Scientist: A cysteine sits in the site this minibinder covers on Prp, the ribosomal processing cysteine protease from Eubacteriales.

The target sequence is: MNLWLDDSQRIHKFELTGHAGYAEYGLDVVCAAVSALGISAVNGLERYLPNKPEVEVDDLQGFLSCTLPELEPVTLDHAQWILGTMVLGIEGIQQSYGSEYVKINRRRWTPC

The starting binder, 66 residues long, is: MTAEEVRRLIEEFGRASGAKEQFSLFFQSLRAARAIEDPEERRRLLDALQVAAFEVVRRNLERAAQ

Folding the sequences together gives this model.
């Protein structure tokens, strides 16, 4: 998973990418759990935010990216509740299965 | 794809075994559902995909426990 964070550590974009060639045991559980958390976050953002996120899916490479639109500060904080909960779940999977099963990369969000 | 075709793809995802097939069908279903123009049908399909994803988690966990 890739996260794009601003200087205040708020998430503006996340990306779920394909599997990393992990061991057979537990890979299907990890991939399914990450997918379930990812779609739940996207559905939550679309259900509750006034402006819908930009979502890209590439089924050939197996990735999902979700970019928040321009949001009022309070609404951006509400989005962090949804995204932060997703990240807590992904971190829990990483902690349970090890970083070779799930990698979380943090990148700097630079608005253009 | 029509909404009915996407629903069948989601069902195929829900029945899939193995990480590669599950992963591929998940993203195919997600892309197809998001391409549906009718907002109500799109929302219902995305909700169905979410439910299917949790069903796959449950089934994979049950298999791992055996």
């Amino acid at each position: 998973m890739n996260l794009w964070l601003d200087d205040s550590q708020r998430i503006h974009k996340f990306e779920l990418t394909g599997h990393a060639g992990y061991a057979e045991y537990g890979l299907d559980v990890v991939c399914a759990a990450v997918s379930a958390l990812g779609i739940s976050a996207v559905n939550g953002l679309e259900r509750y935010l006034p402006n819908k996120p930009e979502v890209e899916v590439d089924d050939l490479q197996g990735f999902l990216s979700c970019t928040l639109p321009e949001l009022e500060p309070v609404t951006l904080d509400h989005a962090q509740w949804i995204l932060g909960t997703m990240v807590l779940g992904i971190e829990g999977i990483q902690q349970s299965y090890g970083s070779e099963y799930v990698k979380i990369n943090r990148r700097r969000w630079t608005p253009c | 794809m029509t909404a009915e075709e996407v629903r069948r793809l989601i069902e195929e995802f829900g029945r899939a075994s193995g990480a590669k097939e599950q992963f591929s069908l998940f993203f195919q279903s997600l892309r197809a559902a998001r391409a549906i123009e009718d907002p109500e049908e799109r929302r219902r399909l995305l909700d169905a995909l979410q439910v299917a994803a949790f069903e796959v988690v449950r089934r994979n966990l049950e298999r791992a426990a055996q």

How do they meet?

Colleague: That cysteine, target Cys31, lies on a helix flanked by loops and strands. The binder's second helix reaches across to the strands, while its third follows the target helix. All the structures and outcomes here are computed predictions, so real binding may differ.

Scientist: What does Phe23Trp do in the binder's second helix?

Colleague: Phe23 rests against target Gly18, Cys31 and Gly62. The mutation is predicted to boost binding greatly, and this mutant becomes the working design. Tryptophan touches target Thr17, Gly18, Cys31 and Val34, and binder Arg63 gains a salt bridge to target Asp28. The broader ring probably covers more of the surface left open around the glycine.

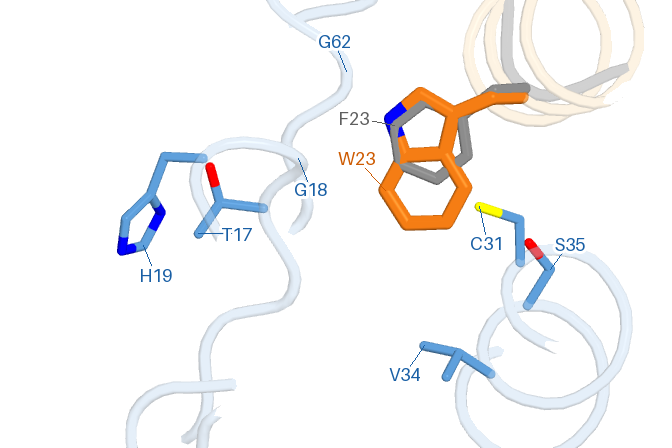
Phe23Trp, with the old side chain gray, the new one orange, and target residues including Thr17, Gly18 and Cys31 blue. Throughout, dashed lines are the polar contacts of just the one model drawn; the description keeps to bonds found in a majority of the models.

Scientist: And Arg34Asn, further along that helix?

Colleague: Arg34 forms a salt bridge with target Glu46 and leans on target Val55. The mutant is a far poorer predicted binder. Asparagine keeps the Val55 contact and hydrogen-bonds to its backbone, but that apparently cannot replace the charge pair.

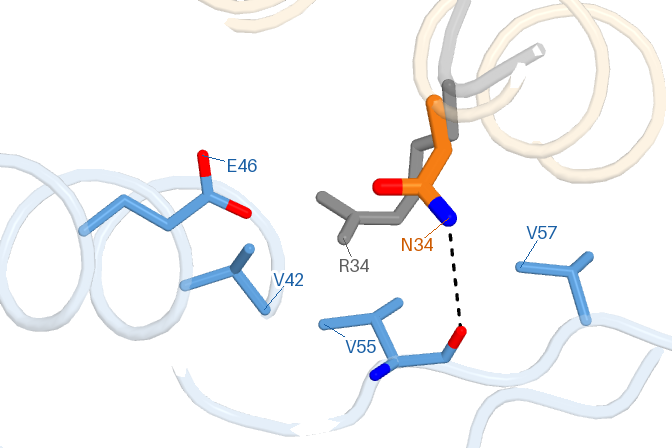
Arg34Asn beside target Val42, Glu46, Val55 and Val57.

Scientist: What about Asp47Asn in the third helix?

Colleague: Asp47 only grazes target Asn43. Predicted binding is essentially unchanged, so the aspartate stays. Asparagine grazes the same residue, suggesting that the charge matters little in this design.

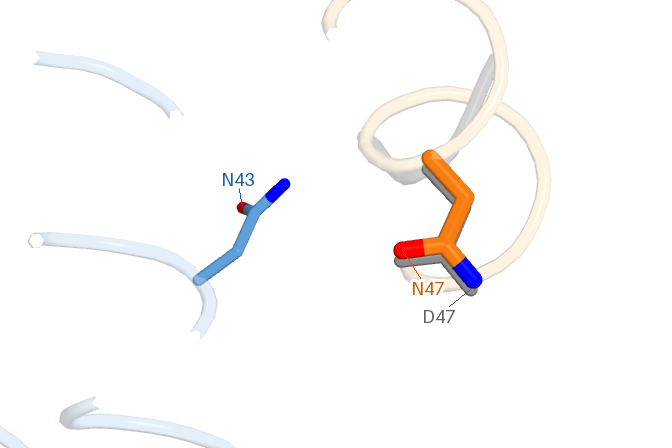
Asp47Asn near target Asn43.

Scientist: How does Phe27Tyr fare?

Colleague: Phe27, on the second helix, lies against target Val57, Asp59, Gly62, Phe63 and Leu64. Adding the hydroxyl is predicted to diminish binding sharply. Tyrosine has the same neighbours, so the contacts don't explain it. Perhaps a polar tip on a rigid ring is hard to accommodate there.

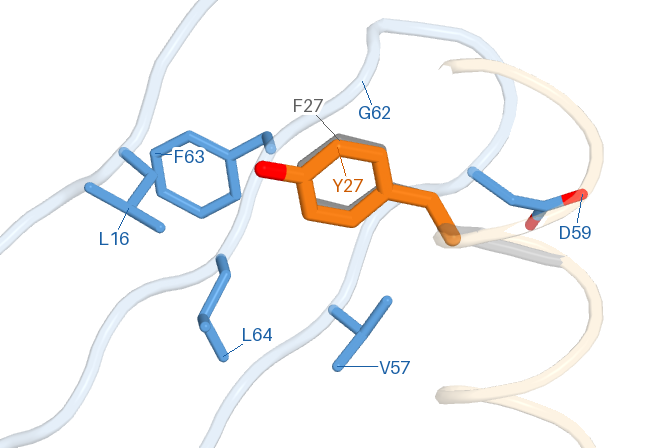
Phe27Tyr among target Val57, Asp59, Phe63 and Leu64.

Scientist: What happens with Asn60Ser?

Colleague: Asn60, late in the third helix, touches target Asp28 and Val29 and hydrogen-bonds to the Asp28 backbone. Serine makes a much poorer predicted binder. It touches both residues but loses the hydrogen bond, probably because it is too short.

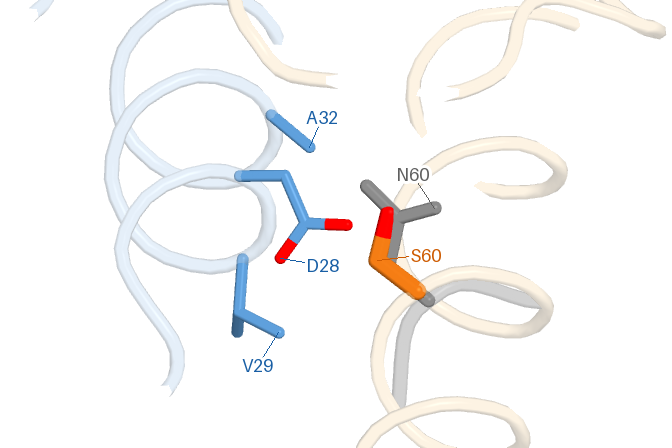
Asn60Ser with target Asp28, Val29 and Ala32.

Scientist: And Arg31Trp?

Colleague: From the second helix, Arg31 lies along target Val57 and forms a salt bridge with target Asp59. The mutation is predicted to diminish binding greatly. The mutant cannot be placed reliably on the target, so its contacts are unknown, though tryptophan has no charge to offer Asp59.

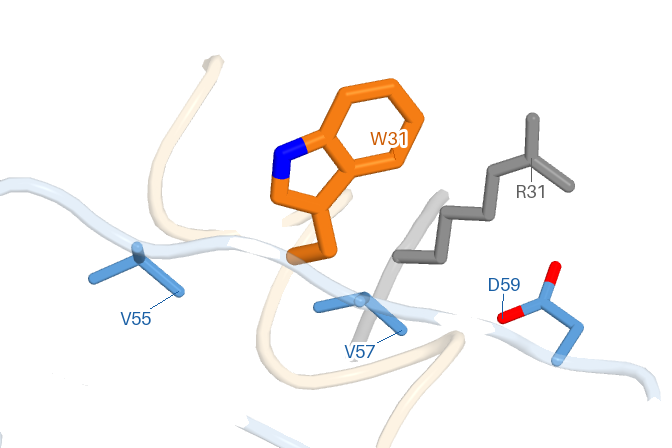
Arg31Trp with target Val55, Val57 and Asp59.

Scientist: What does Gln22Asn do?

Colleague: Gln22, also on the second helix, just brushes target Asp28. The mutant is a far poorer predicted binder. Its modelled arrangement is too uncertain to interpret, and that faint original contact doesn't account for the drop.

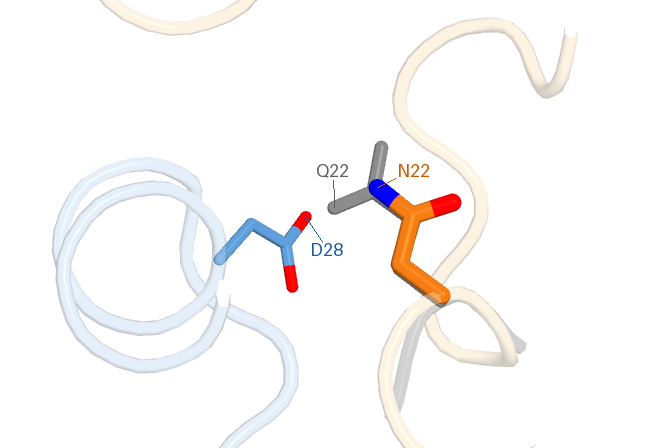
Gln22Asn near target Asp28.

Scientist: Back at binder position 27, what about Phe27Arg?

Colleague: The phenylalanine covers the target patch of Val57, Asp59 and Gly62 through Leu64. Predicted binding stays about level, and the mutation is not kept. Arginine touches target Val57, Gly62 and Phe63, with no salt bridge to Asp59. Its flexible hydrocarbon stem may stand in for the ring.

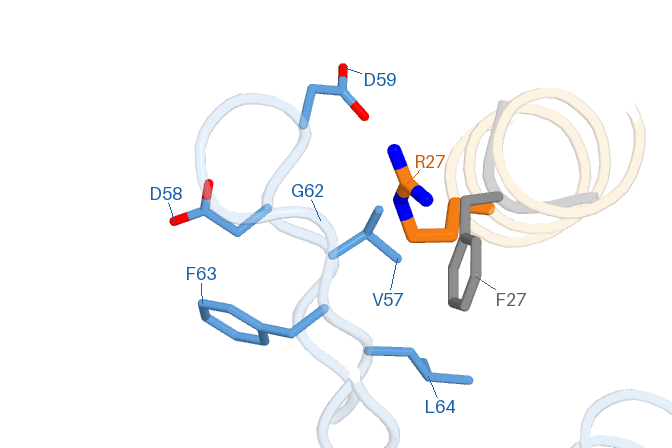
Phe27Arg among target Val57, Asp59, Gly62 and Phe63.

Scientist: And Phe27Leu?

Colleague: This replaces the same ring on the same patch. The mutant is a better predicted binder and becomes the working design, carrying Phe23Trp too. Leucine keeps the ring's contacts except target Leu64. Binder Trp23 trades target Cys31 for Leu16 and Ser35, while binder Ala19 picks up Cys31. A compact hydrophobic side chain may let the helix settle better, although arginine produces some of the same shifts without a gain.

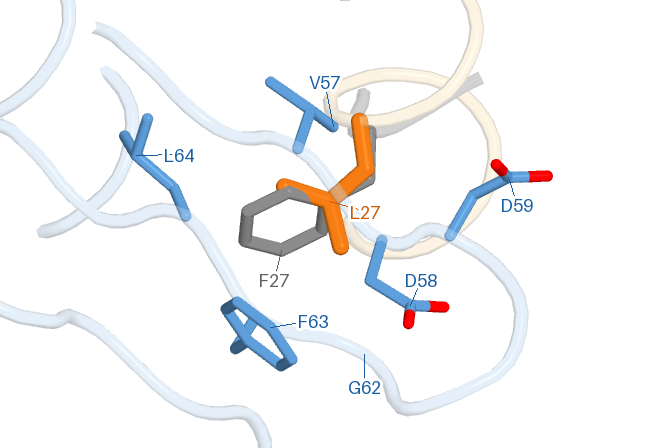
Phe27Leu among target Val57, Asp59, Phe63 and Leu64.

Scientist: What does Arg31Trp do in this background?

Colleague: Arg31 still touches target Val57 and pairs with target Asp59. Again the mutant is a much poorer predicted binder. Here tryptophan keeps the Val57 contact without the salt bridge, and binder Gln50 loses its hydrogen bond to target Ser40. The missing charge pair plausibly explains both results.

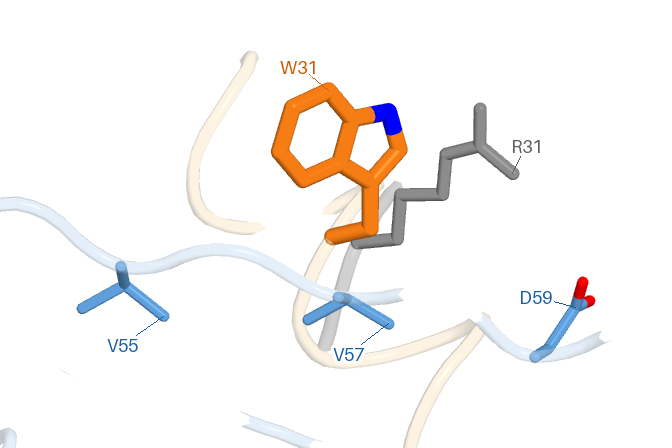
Arg31Trp beside target Val55, Val57 and Asp59.

Scientist: How about Phe26Ala?

Colleague: Phe26 reaches from the second helix to target Ser35 and Ile39. Removing the ring is predicted to diminish binding severely. Alanine hardly reaches Ile39, and neighbouring binder residues lose packing too. New polar contacts, including a salt bridge from binder Arg42 to target Glu46, seem unable to make up for the lost hydrophobic bulk.

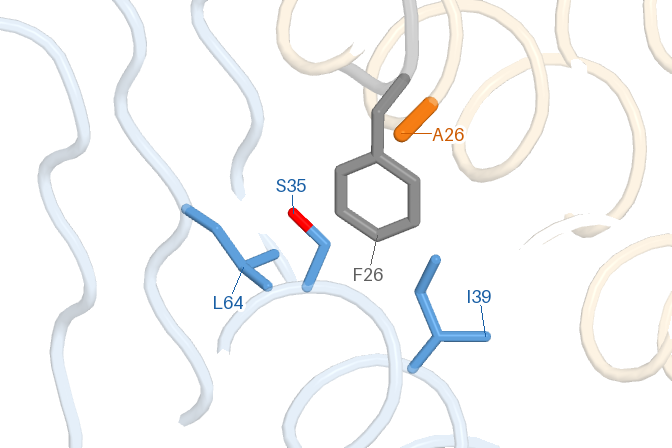
Phe26Ala with target Ser35, Ile39 and Leu64.

Scientist: And Val57Phe, on the binder's third helix?

Colleague: That valine sits against target Ala32. The mutation makes no appreciable difference to predicted binding, so valine stays. Phenylalanine also reaches target Val29 and Ala33, but wider coverage here apparently adds little.

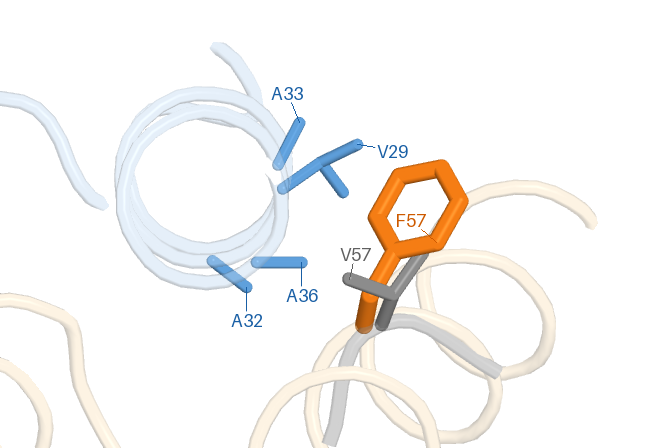
Binder Val57Phe beside target Val29, Ala32, Ala33 and Ala36.

Scientist: What comes of Gln28Arg?

Colleague: Gln28, on the second helix, touches target Asp59. The mutant is neither a better nor a poorer predicted binder and is set aside. Arginine touches Asp59 without forming a salt bridge, perhaps because binder Arg31 already supplies one.

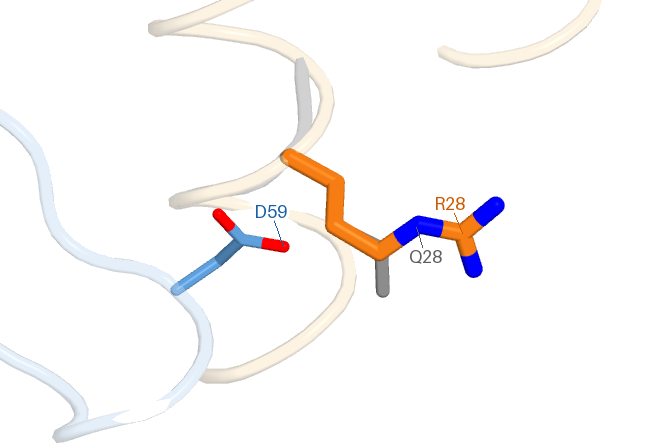
Gln28Arg near target Asp59.

Scientist: What about Ala19Ser?

Colleague: Ala19, early in the second helix, nestles against target Leu27, Asp28 and Cys31. Serine is predicted to diminish binding. It keeps Asp28 and Cys31 but loses the target leucine, which suggests that a hydroxyl suits this spot less than a bare methyl group does.

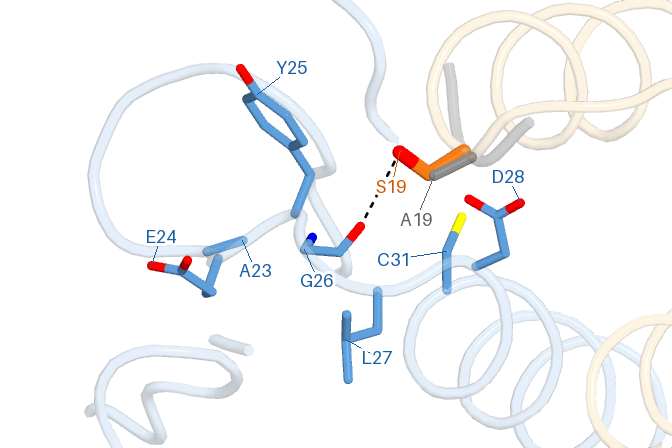
Ala19Ser with target Gly26, Leu27, Asp28 and Cys31.

Scientist: And Arg43Thr?

Colleague: Arg43, on the third helix, sits near another positive charge, target Arg47. Predicted binding holds steady, and the working design is unchanged. Threonine removes the like-charge pairing and scarcely meets Arg47. Any repulsion is probably weak, perhaps screened by water.

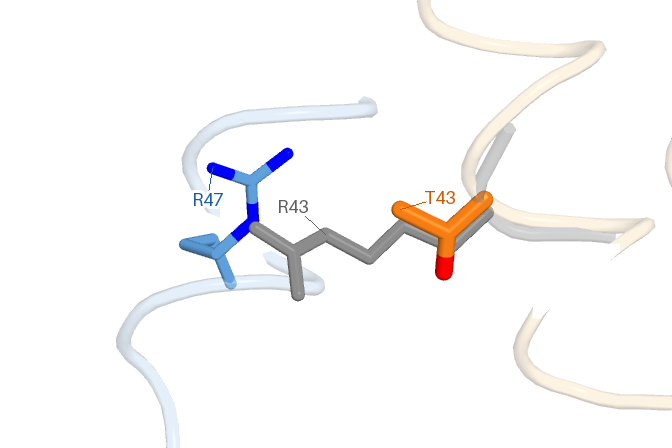
Arg43Thr near target Arg47.

Scientist: How does Asn60Arg fare?

Colleague: Asn60 has its hydrogen bond to the target Asp28 backbone and touches target Val29. The result is a far poorer predicted binder. Arginine contacts both residues and forms a salt bridge with Asp28, but gives up the backbone bond. Together with serine, this points to the asparagine's precise hydrogen bond mattering more than added charge.

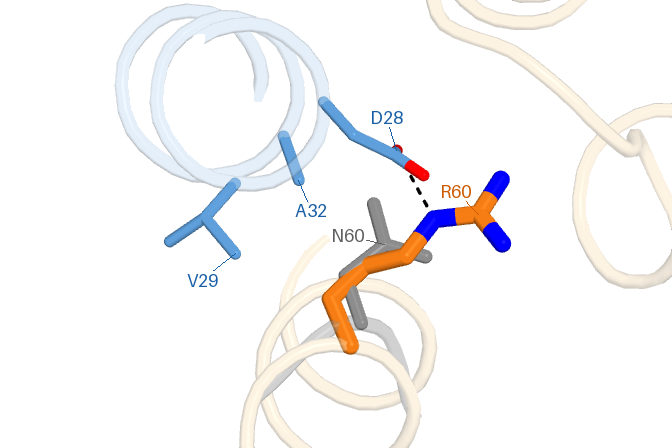
Asn60Arg with target Asp28, Val29 and Ala32.

Scientist: What does Ala53Met do?

Colleague: Ala53, on the third helix, faces target Ala36. Methionine is predicted to diminish binding greatly. It spreads over target Ala32, Ser35 and Ala36, while the backbone hydrogen bond between binder Leu46 and target Asn43 disappears. The extra bulk may shift closely packed helices out of position.

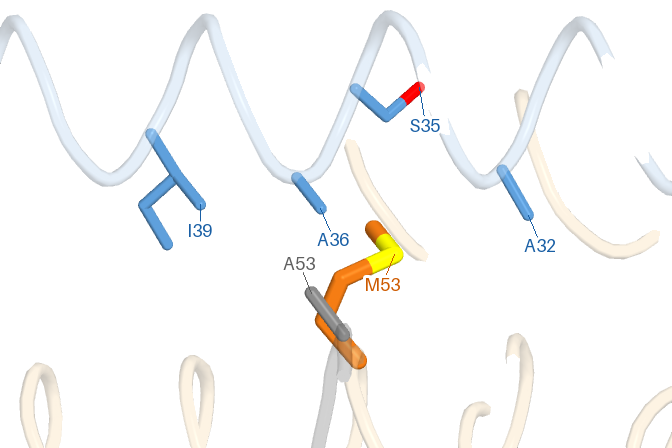
Ala53Met beside target Ala32, Ser35, Ala36 and Ile39.

Scientist: And Ala19Asn?

Colleague: The alanine tucks against target Leu27, Asp28 and Cys31. With asparagine, the design is a much poorer predicted binder. The new residue hydrogen-bonds to the Asp28 backbone but loses the leucine and cysteine. As with serine, the likely trouble is added size and polarity in a snug space.

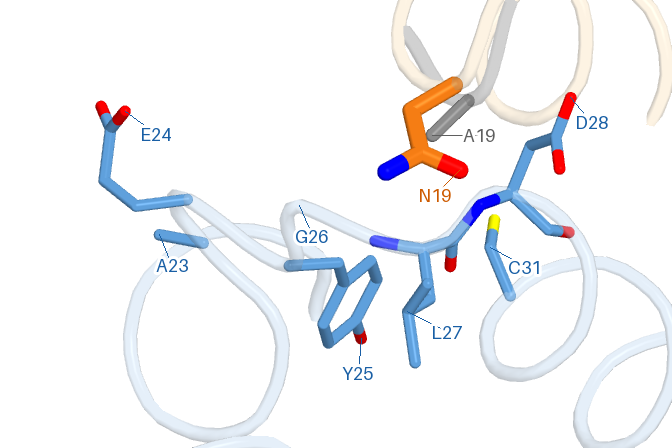
Ala19Asn with target Gly26, Leu27, Asp28 and Cys31.

Scientist: What about Trp23Lys?

Colleague: In the working design, Trp23 touches target Leu16, Thr17, Gly18, Ser35 and Gly62, and hydrogen-bonds to the Gly62 backbone. Lysine is predicted to diminish binding. It retains only Gly62, hydrogen bond included, so the ring's broad packing probably contributes beyond that bond.

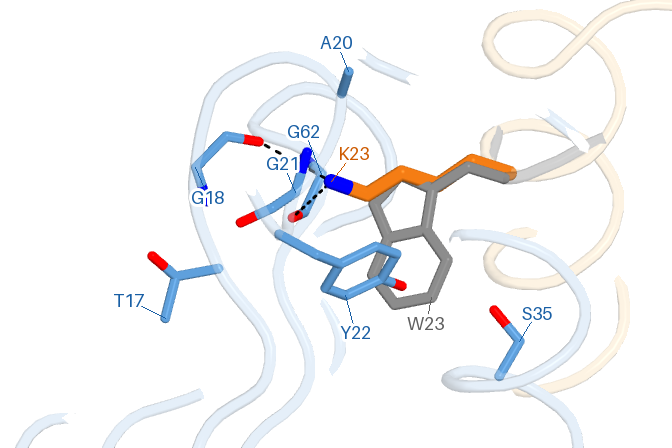
Trp23Lys among target Thr17, Gly18, Ser35 and Gly62.

Scientist: Which design comes out best overall?

Colleague: The one carrying Phe23Trp and Phe27Leu. It is a far better predicted binder than the start, with a confidently modelled interface.

Its sequence is: MTAEEVRRLIEEFGRASGAKEQWSLFLQSLRAARAIEDPEERRRLLDALQVAAFEVVRRNLERAAQ

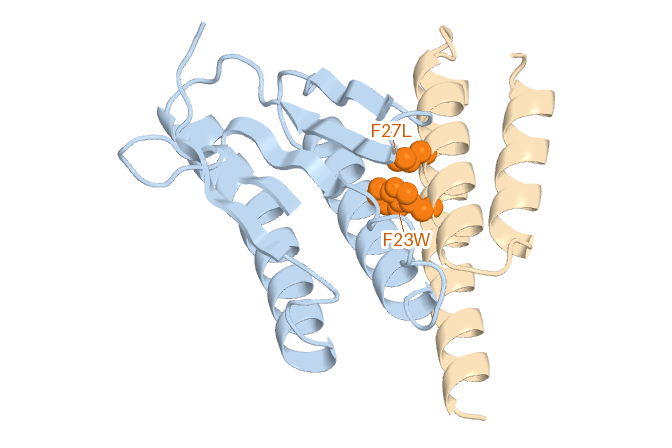
The whole final complex, with the target pale blue, the binder pale orange, and the Phe23Trp and Phe27Leu side chains as orange spheres.

Scientist: So what does this target want from a binder?

Colleague: The predictions favor a hydrophobic face on the binder's second helix: broad Trp23 by target Gly18, bulky Phe26 against target Ile39, and compact Leu27 by target Val57 and Phe63. Alongside it, they favor binder Arg31 and Arg34 pairing with target Asp59 and Glu46. Binder positions 19 and 53 do best as small alanines, and position 60 as an asparagine that reaches the target Asp28 backbone.

They argue against removing those salt bridges, trimming Phe26, enlarging either alanine, or placing tyrosine at binder position 27 or lysine at 23. Shortening binder Gln22 is also disfavored, for unclear reasons. Binder positions 28, 43, 47 and 57 tolerate the substitutions tried, without gain. Across these predictions, a new contact is a poor trade when it costs a well-placed hydrogen bond, charge pair or close fit.